# Substitutions in a minibinder against a Magnetovibrio ribosomal subunit interface protein

The target is a ribosomal subunit interface protein from Magnetovibrio.

Target sequence: MQVPVQVSFHGCDHSDAIQSLILDRIDKIEAKYGRFTHCRVVVELPHKSPTQGKLFHINIDMGVPGSGDIVHHDRGQNPAHEDVHVALRDAFGAVENQLDKVLTKRRDEQRKAVS

Starting binder sequence: PKRTEETKVRYRDKNGREYTAVIKTERYDDGDSGYAIITLHSPDGTDSITYRFNNPDVDKEAVIREMIEELQ

Backbone model:
Amino acid sequence: MQVPVQVSFHGCDHSDAIQSLILDRIDKIEAKYGRFTHCRVVVELPHKSPTQGKLFHINIDMGVPGSGDIVHHDRGQNPAHEDVHVALRDAFGAVENQLDKVLTKRRDEQRKAVS
Amino acid sequence: PKRTEETKVRYRDKNGREYTAVIKTERYDDGDSGYAIITLHSPDGTDSITYRFNNPDVDKEAVIREMIEELQ
Repeated sequence: MQVPVQVSFHGCDHSDAIQSLILDRIDKIEAKYGRFTHCRVVVELPHKSPTQGKLFHINIDMGVPGSGDIVHHDRGQNPAHEDVHVALRDAFGAVENQLDKVLTKRRDEQRKAVS
Repeated sequence: PKRTEETKVRYRDKNGREYTAVIKTERYDDGDSGYAIITLHSPDGTDSITYRFNNPDVDKEAVIREMIEELQ
């Protein structure tokens, strides 16, 4: 990877443990789907009213060679995302679902070409 | 096996604000491969940026100066 992997904590305390989980998850995804041209993960606590809990927003951007960018930005107010581990699992799950769809689309197009 | 080193360095910007950089290097037995992992903490502790390079010999001073600009 020519561009470094970036992990940012925004509006919340840095956690070495959470950072390591993120980096390990990125490594596993790259082992499965191939190396990305760039990868950026932001763990964020946006400014919110005092009557709502602190909900983590996870933003993930990665470049997939030959397929363009995969982007995941949290925008909703999922109460389960008070737990950063749940927020991360959901965000990376969404990214992997997008990657799976790209691979399935390629296979379907290849089958059509052969017919 | 790998060798891991960690150092902590303080940097000041032009306004006198103090940042903390944590520099971790991981090297494998071949001596040429590994990672540089650089975390920069904002002065008030509300923000941090970590970069991981596939080169343990990246110019750390230059990277940290750029990261300070990004956090400002």

All structures here are computer models, and their effects on binding are predicted rather than measured.

## 1. Positions 53 and 70

Changing binder phenylalanine 53 to serine and glutamate 70 to glutamine gives a mutant predicted to bind far worse than the starting design. Originally, Phe53 rests against target Pro4 and Glu70 hydrogen-bonds to target Gln6. The mutant cannot be placed reliably, and neither substitution can be singled out.

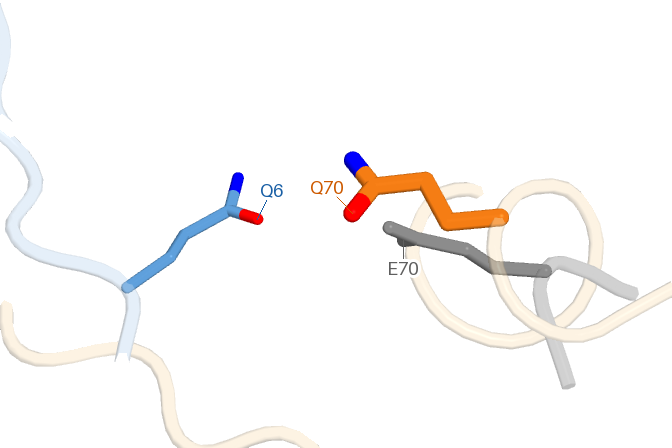
Glutamate 70 to glutamine near target Gln6, with the old side chain gray, the new one orange and target residues blue. Each close-up shows one of several predicted models, with close polar atoms joined by dashes; the text counts only contacts that most of the models share.

## 2. Positions 47, 48 and 53

With aspartate 47 to tryptophan, serine 48 to histidine and phenylalanine 53 to leucine, the mutant severely underperforms the working design, still the starting sequence, in silico. Binder Asp47 normally hydrogen-bonds to target His10 and Gly11, and Ser48 to target Phe9 and His14. Larger rings may crowd this region, but no dependable binding arrangement emerges.

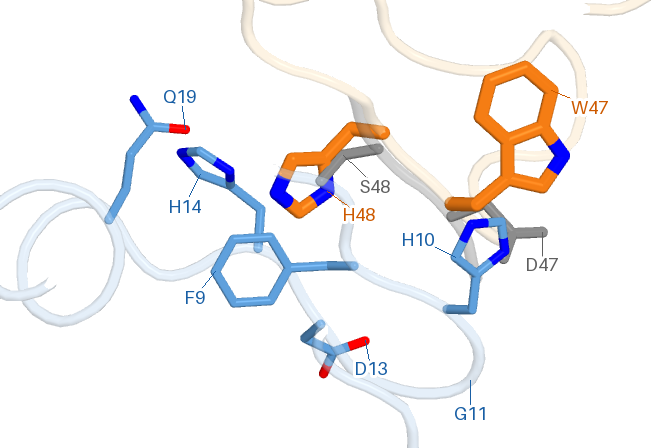
Aspartate 47 to tryptophan and serine 48 to histidine near target Phe9, His10, Gly11 and His14.

## 3. Position 48

Serine 48 to aspartate is predicted to bind far worse. The mutant's placement is uncertain. A carboxylate may be a poor replacement for the small, neutral hydroxyl that meets target His14.

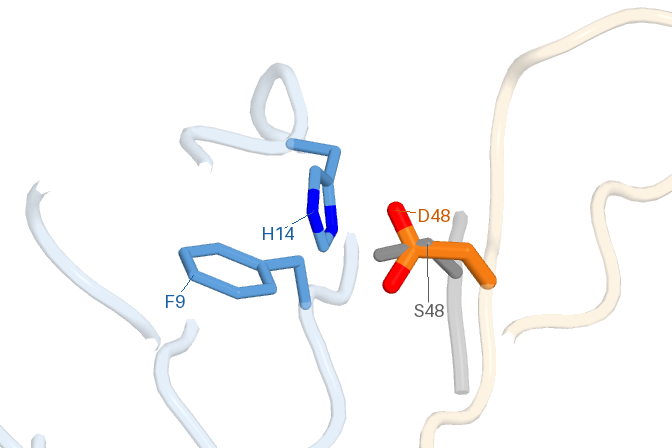
Serine 48 to aspartate near target Phe9 and His14.

## 4. Position 48

Serine 48 to glycine also underperforms by a wide margin in silico, with no reliable complex. Glycine has no side chain to offer target His14, and its flexibility may loosen the binder's fourth strand, which pairs with a target strand.

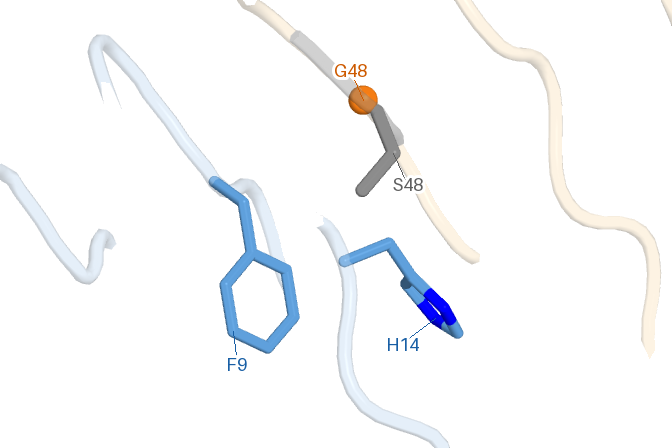
Serine 48 to glycine beside target Phe9 and His14.

## 5. Position 48

The serine 48 to threonine mutant is predicted to bind worse. It retains serine's contacts with target Phe9 and His14, yet hydrogen bonds from binder Thr46, Asp47 and Tyr51 to target Cys12, Gly11 and Gln6, respectively, disappear. The added methyl group may shift the strand.

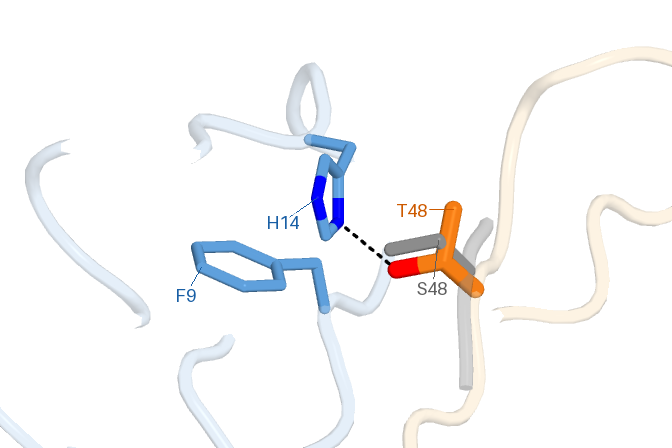
Serine 48 to threonine with target Phe9 and His14.

## 6. Position 48

Serine 48 to arginine underperforms in silico. Arginine keeps the backbone bond to target Phe9 and trades His14 for salt bridges to target Asp13 and Asp16 and a hydrogen bond to Gln19. These apparently fail to compensate, as binder His41 also loses target His14, and binder Ile49 and Tyr51 lose contacts with target Gln6.

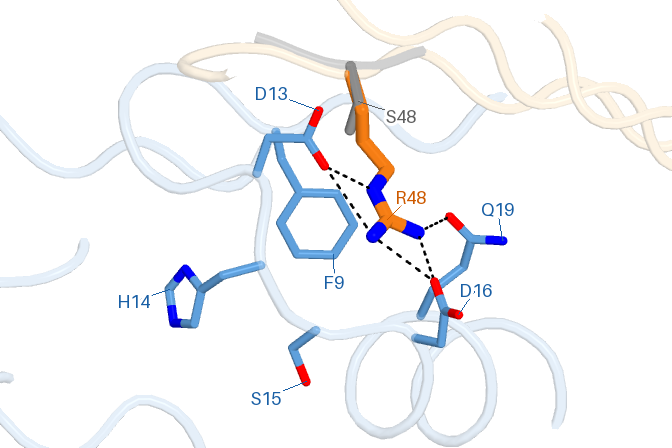
Serine 48 to arginine among target Phe9, Asp13, His14, Asp16 and Gln19.

## 7. Positions 48, 52 and 53

Combining serine 48 to leucine, arginine 52 to tyrosine and phenylalanine 53 to tyrosine is predicted to make binding far worse. The mutant has no trustworthy placement. It lacks both the Ser48 hydroxyl and the Arg52 charge that pairs with target Asp27, and either loss could matter.

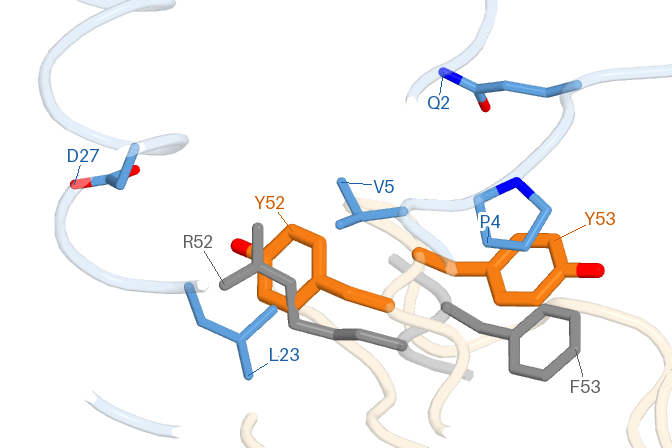
Arginine 52 to tyrosine and phenylalanine 53 to tyrosine near target Pro4, Val5 and Asp27.

## 8. Positions 54 and 70

Asparagine 54 to leucine with glutamate 70 to serine leaves predicted binding about level, and the working design stays. Like asparagine, Leu54 only grazes target Arg35, now also brushing Gln2. Binder Ser70 gives up the hydrogen bond to target Gln6, suggesting that bond is dispensable, although gains and losses along the binder's fourth strand complicate the comparison.

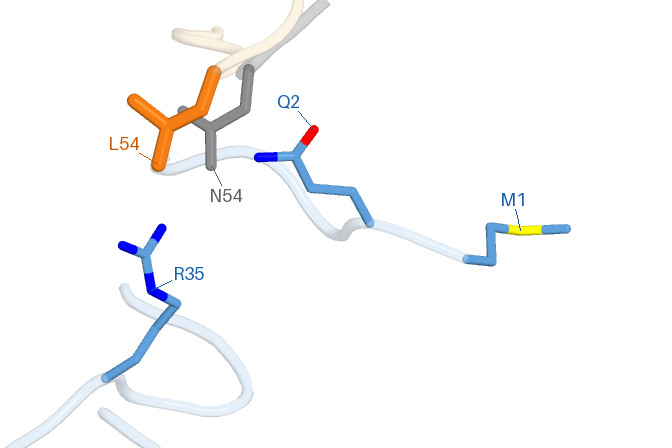
Asparagine 54 to leucine near target Met1, Gln2 and Arg35.

## 9. Positions 48 and 51

A mutant carrying serine 48 to glycine and tyrosine 51 to tryptophan underperforms in silico. Gly48 keeps only the backbone bond to target Phe9. Trp51 lies against target Val3 and Gln6, losing tyrosine's Pro4 contact and Gln6 hydrogen bond, while binder Thr39 picks up target His14 and Gln19. The deficit is smaller than with glycine alone, so tryptophan may partly compensate.

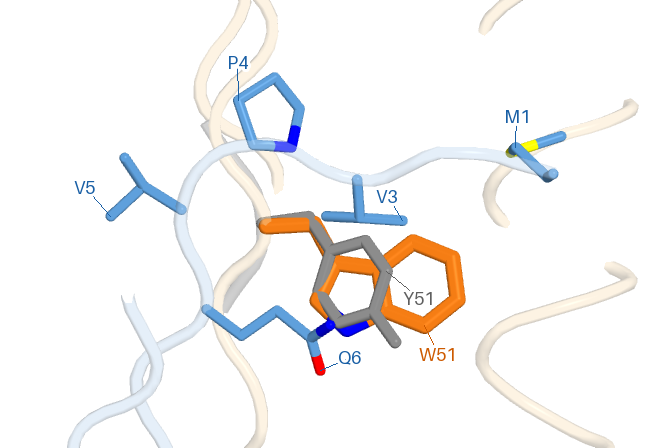
Tyrosine 51 to tryptophan beside target Val3, Pro4 and Gln6.

## 10. Positions 48 and 52

Predicted binding is far worse with serine 48 to isoleucine and arginine 52 to isoleucine, and the model finds no convincing arrangement. Isoleucine generally suits strands, but it can supply neither the hydrogen bond to target His14 nor the salt bridge to target Asp27.

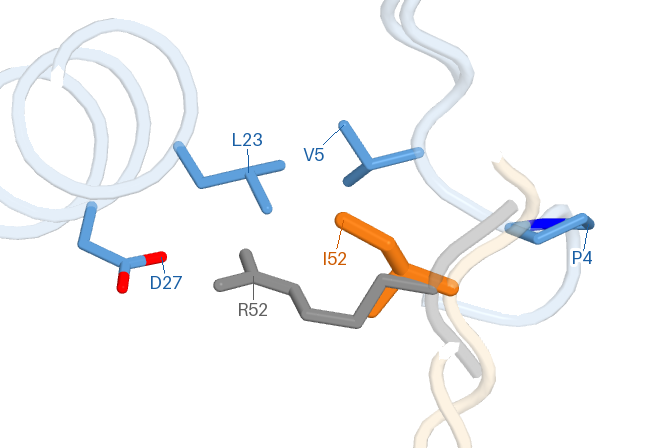
Arginine 52 to isoleucine, overlaid on the working design's pose, near target Val5, Leu23 and Asp27.

## 11. Position 37

Isoleucine 37 to leucine outperforms in silico and becomes the working design. On the binder's third strand, this residue exchanges a glancing contact with target Gln19 for one with Leu23. Leucine may fit the target helix more comfortably, but such slight contacts do not explain the gain.

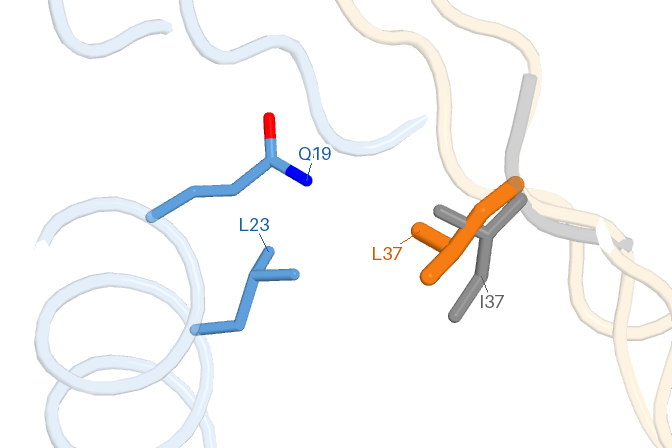
Isoleucine 37 to leucine near target Gln19 and Leu23.

## 12. Position 48

On this background, serine 48 to valine is predicted to bind worse. Valine keeps the backbone bond to target Phe9 and still touches His14, but has no hydroxyl to bond with it. Binder His41 and Asp47 also lose contacts, which gains at Arg52 and Phe53 apparently do not offset.

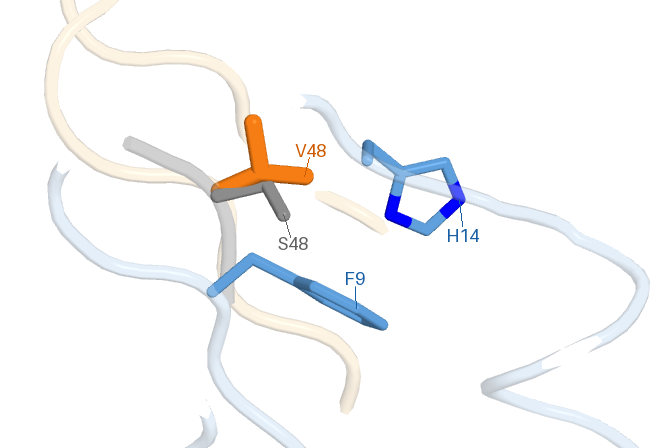
Serine 48 to valine with target Phe9 and His14.

## 13. Positions 24, 52 and 55

Together, lysine 24 to arginine, arginine 52 to aspartate and asparagine 55 to arginine underperform in silico. Binder positions 24 and 52 lose their salt bridges to target Asp16 and Asp27, respectively, and Arg55 merely brushes target Met1. Asp52 keeps the backbone bond to target Val5 and touches Leu23, but its negative charge probably suits the neighborhood of Asp27 poorly.

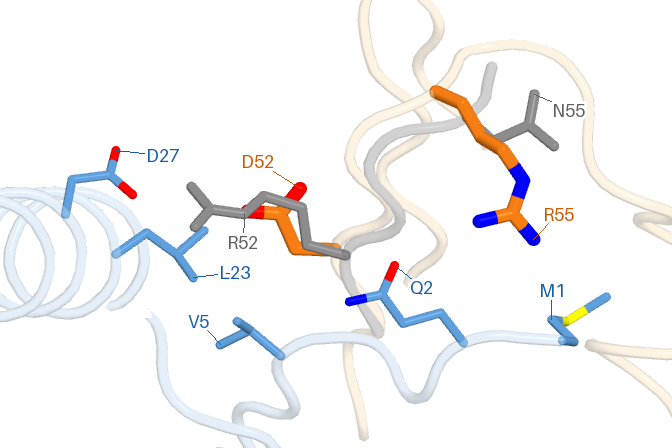
Arginine 52 to aspartate and asparagine 55 to arginine near target Met1, Val5, Leu23 and Asp27.

## 14. Positions 47, 51 and 53

The mutant with aspartate 47 to leucine, tyrosine 51 to phenylalanine and phenylalanine 53 to tryptophan is predicted to bind far worse. Leu47 still touches target His10 but loses the hydrogen bonds to His10 and Gly11. Phe51 adds contact with target Pro4, and Trp53 settles against Met1 and Pro4. These contacts alone do not account for so large a drop.

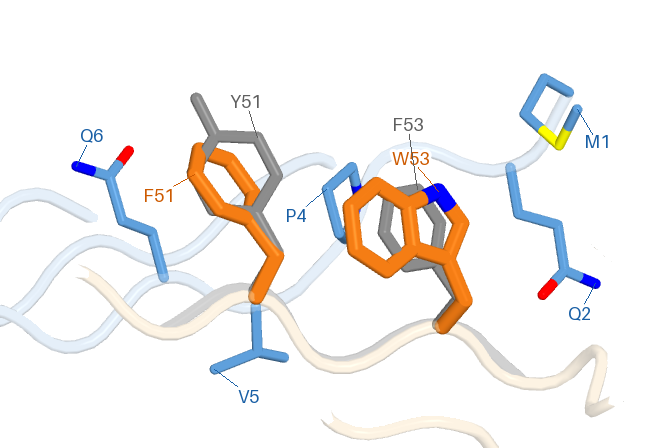
Tyrosine 51 to phenylalanine and phenylalanine 53 to tryptophan near target Met1, Pro4 and Gln6.

## 15. Positions 47, 53 and 55

Aspartate 47 to histidine, phenylalanine 53 to leucine and asparagine 55 to histidine roughly match the working design in silico and are not retained. His47 touches target His10 without aspartate's hydrogen bonds, so these seem nonessential here. Leu53 meets target Val3, His55 makes no lasting contact, and binder Glu66 gains a hydrogen bond to the backbone of target Met1.

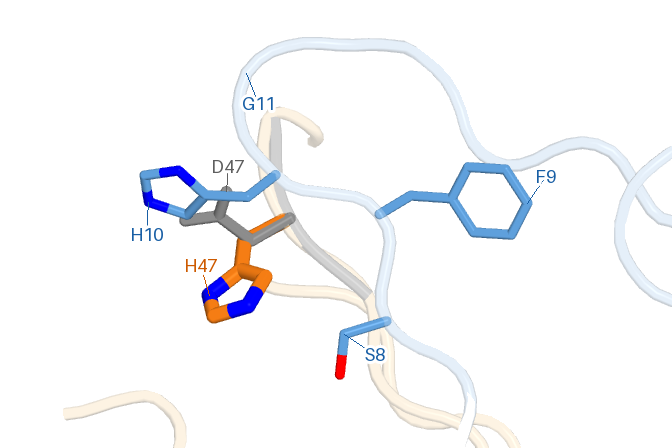
Aspartate 47 to histidine beside target His10 and Gly11.

## 16. Positions 49 and 54

With isoleucine 49 to leucine and asparagine 54 to arginine, the mutant is predicted to bind better, and both substitutions carry forward. Where asparagine only skimmed target Arg35, Arg54 reaches from its loop to form salt bridges with target Asp27 and Glu30, despite lying against the like-charged Arg35. Leu49 contacts target Gln6 more lightly than isoleucine did, and binder Arg52 gains target Leu23. Charge pairing is a plausible cause, though neither substitution is tested alone.

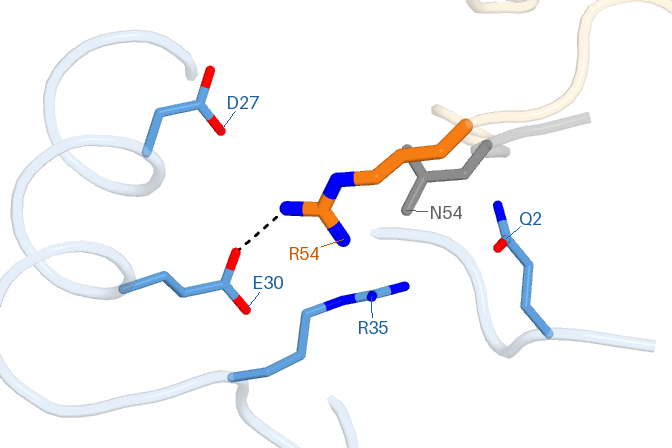
Asparagine 54 to arginine among target Asp27, Glu30 and Arg35.

## 17. Positions 14, 26 and 53

Lysine 14 to glutamate, glutamate 26 to valine and phenylalanine 53 to tyrosine jointly outperform the working design in silico and are kept. Binder positions 14 and 26 have no persistent target contact before or after. Tyr53 preserves the ring contact with target Pro4 and adds Gln2. This may help, but effects of the other substitutions on the binder's charge or fold cannot be excluded.

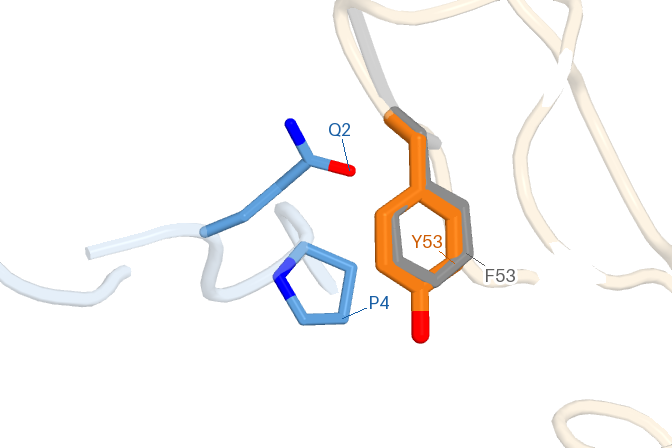
Phenylalanine 53 to tyrosine near target Gln2 and Pro4.

## Final design and what the target favors

The best design carries Glu14, Val26, Leu37, Leu49, Tyr53 and Arg54. It is predicted to bind far better than the start, with a confidently modelled interface.

Final binder sequence: PKRTEETKVRYRDENGREYTAVIKTVRYDDGDSGYALITLHSPDGTDSLTYRYRNPDVDKEAVIREMIEELQ

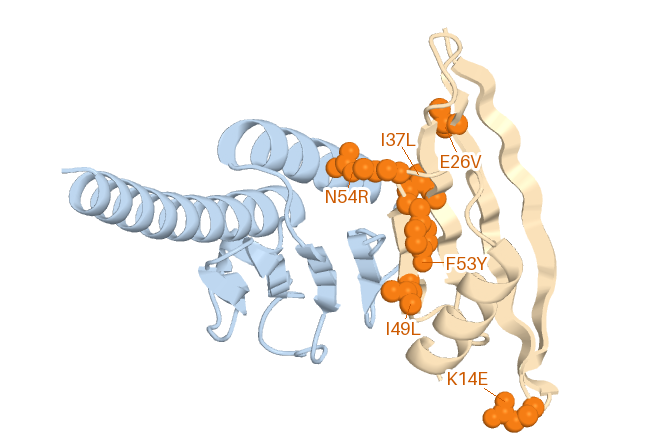
The final complex, with the target pale blue, the binder pale orange and side chains that differ from the start as orange spheres.

The predictions favor strand pairing in which binder Thr46, Ser48, Thr50 and Arg52 form backbone hydrogen bonds with target Gly11 and Cys12, Phe9, Val7 and Val5, respectively. Small hydroxyl side chains suit the middle: binder Ser48 bonds to target His14, and Thr50 to target Gln19. Every mutant replacing Ser48 is predicted to bind worse, even with threonine.

Further along, the models favor arginines at binder positions 52 and 54, facing the acidic patch of target Asp27 and Glu30, and tyrosines at 51 and 53, flanking target Pro4. These preferences rest on combined substitutions, whereas leucine at binder position 37, near target Leu23, helps on its own. The predictions argue against replacing Ser48, removing the positive charge at 52, or trading polar contacts along this strand for hydrophobic bulk.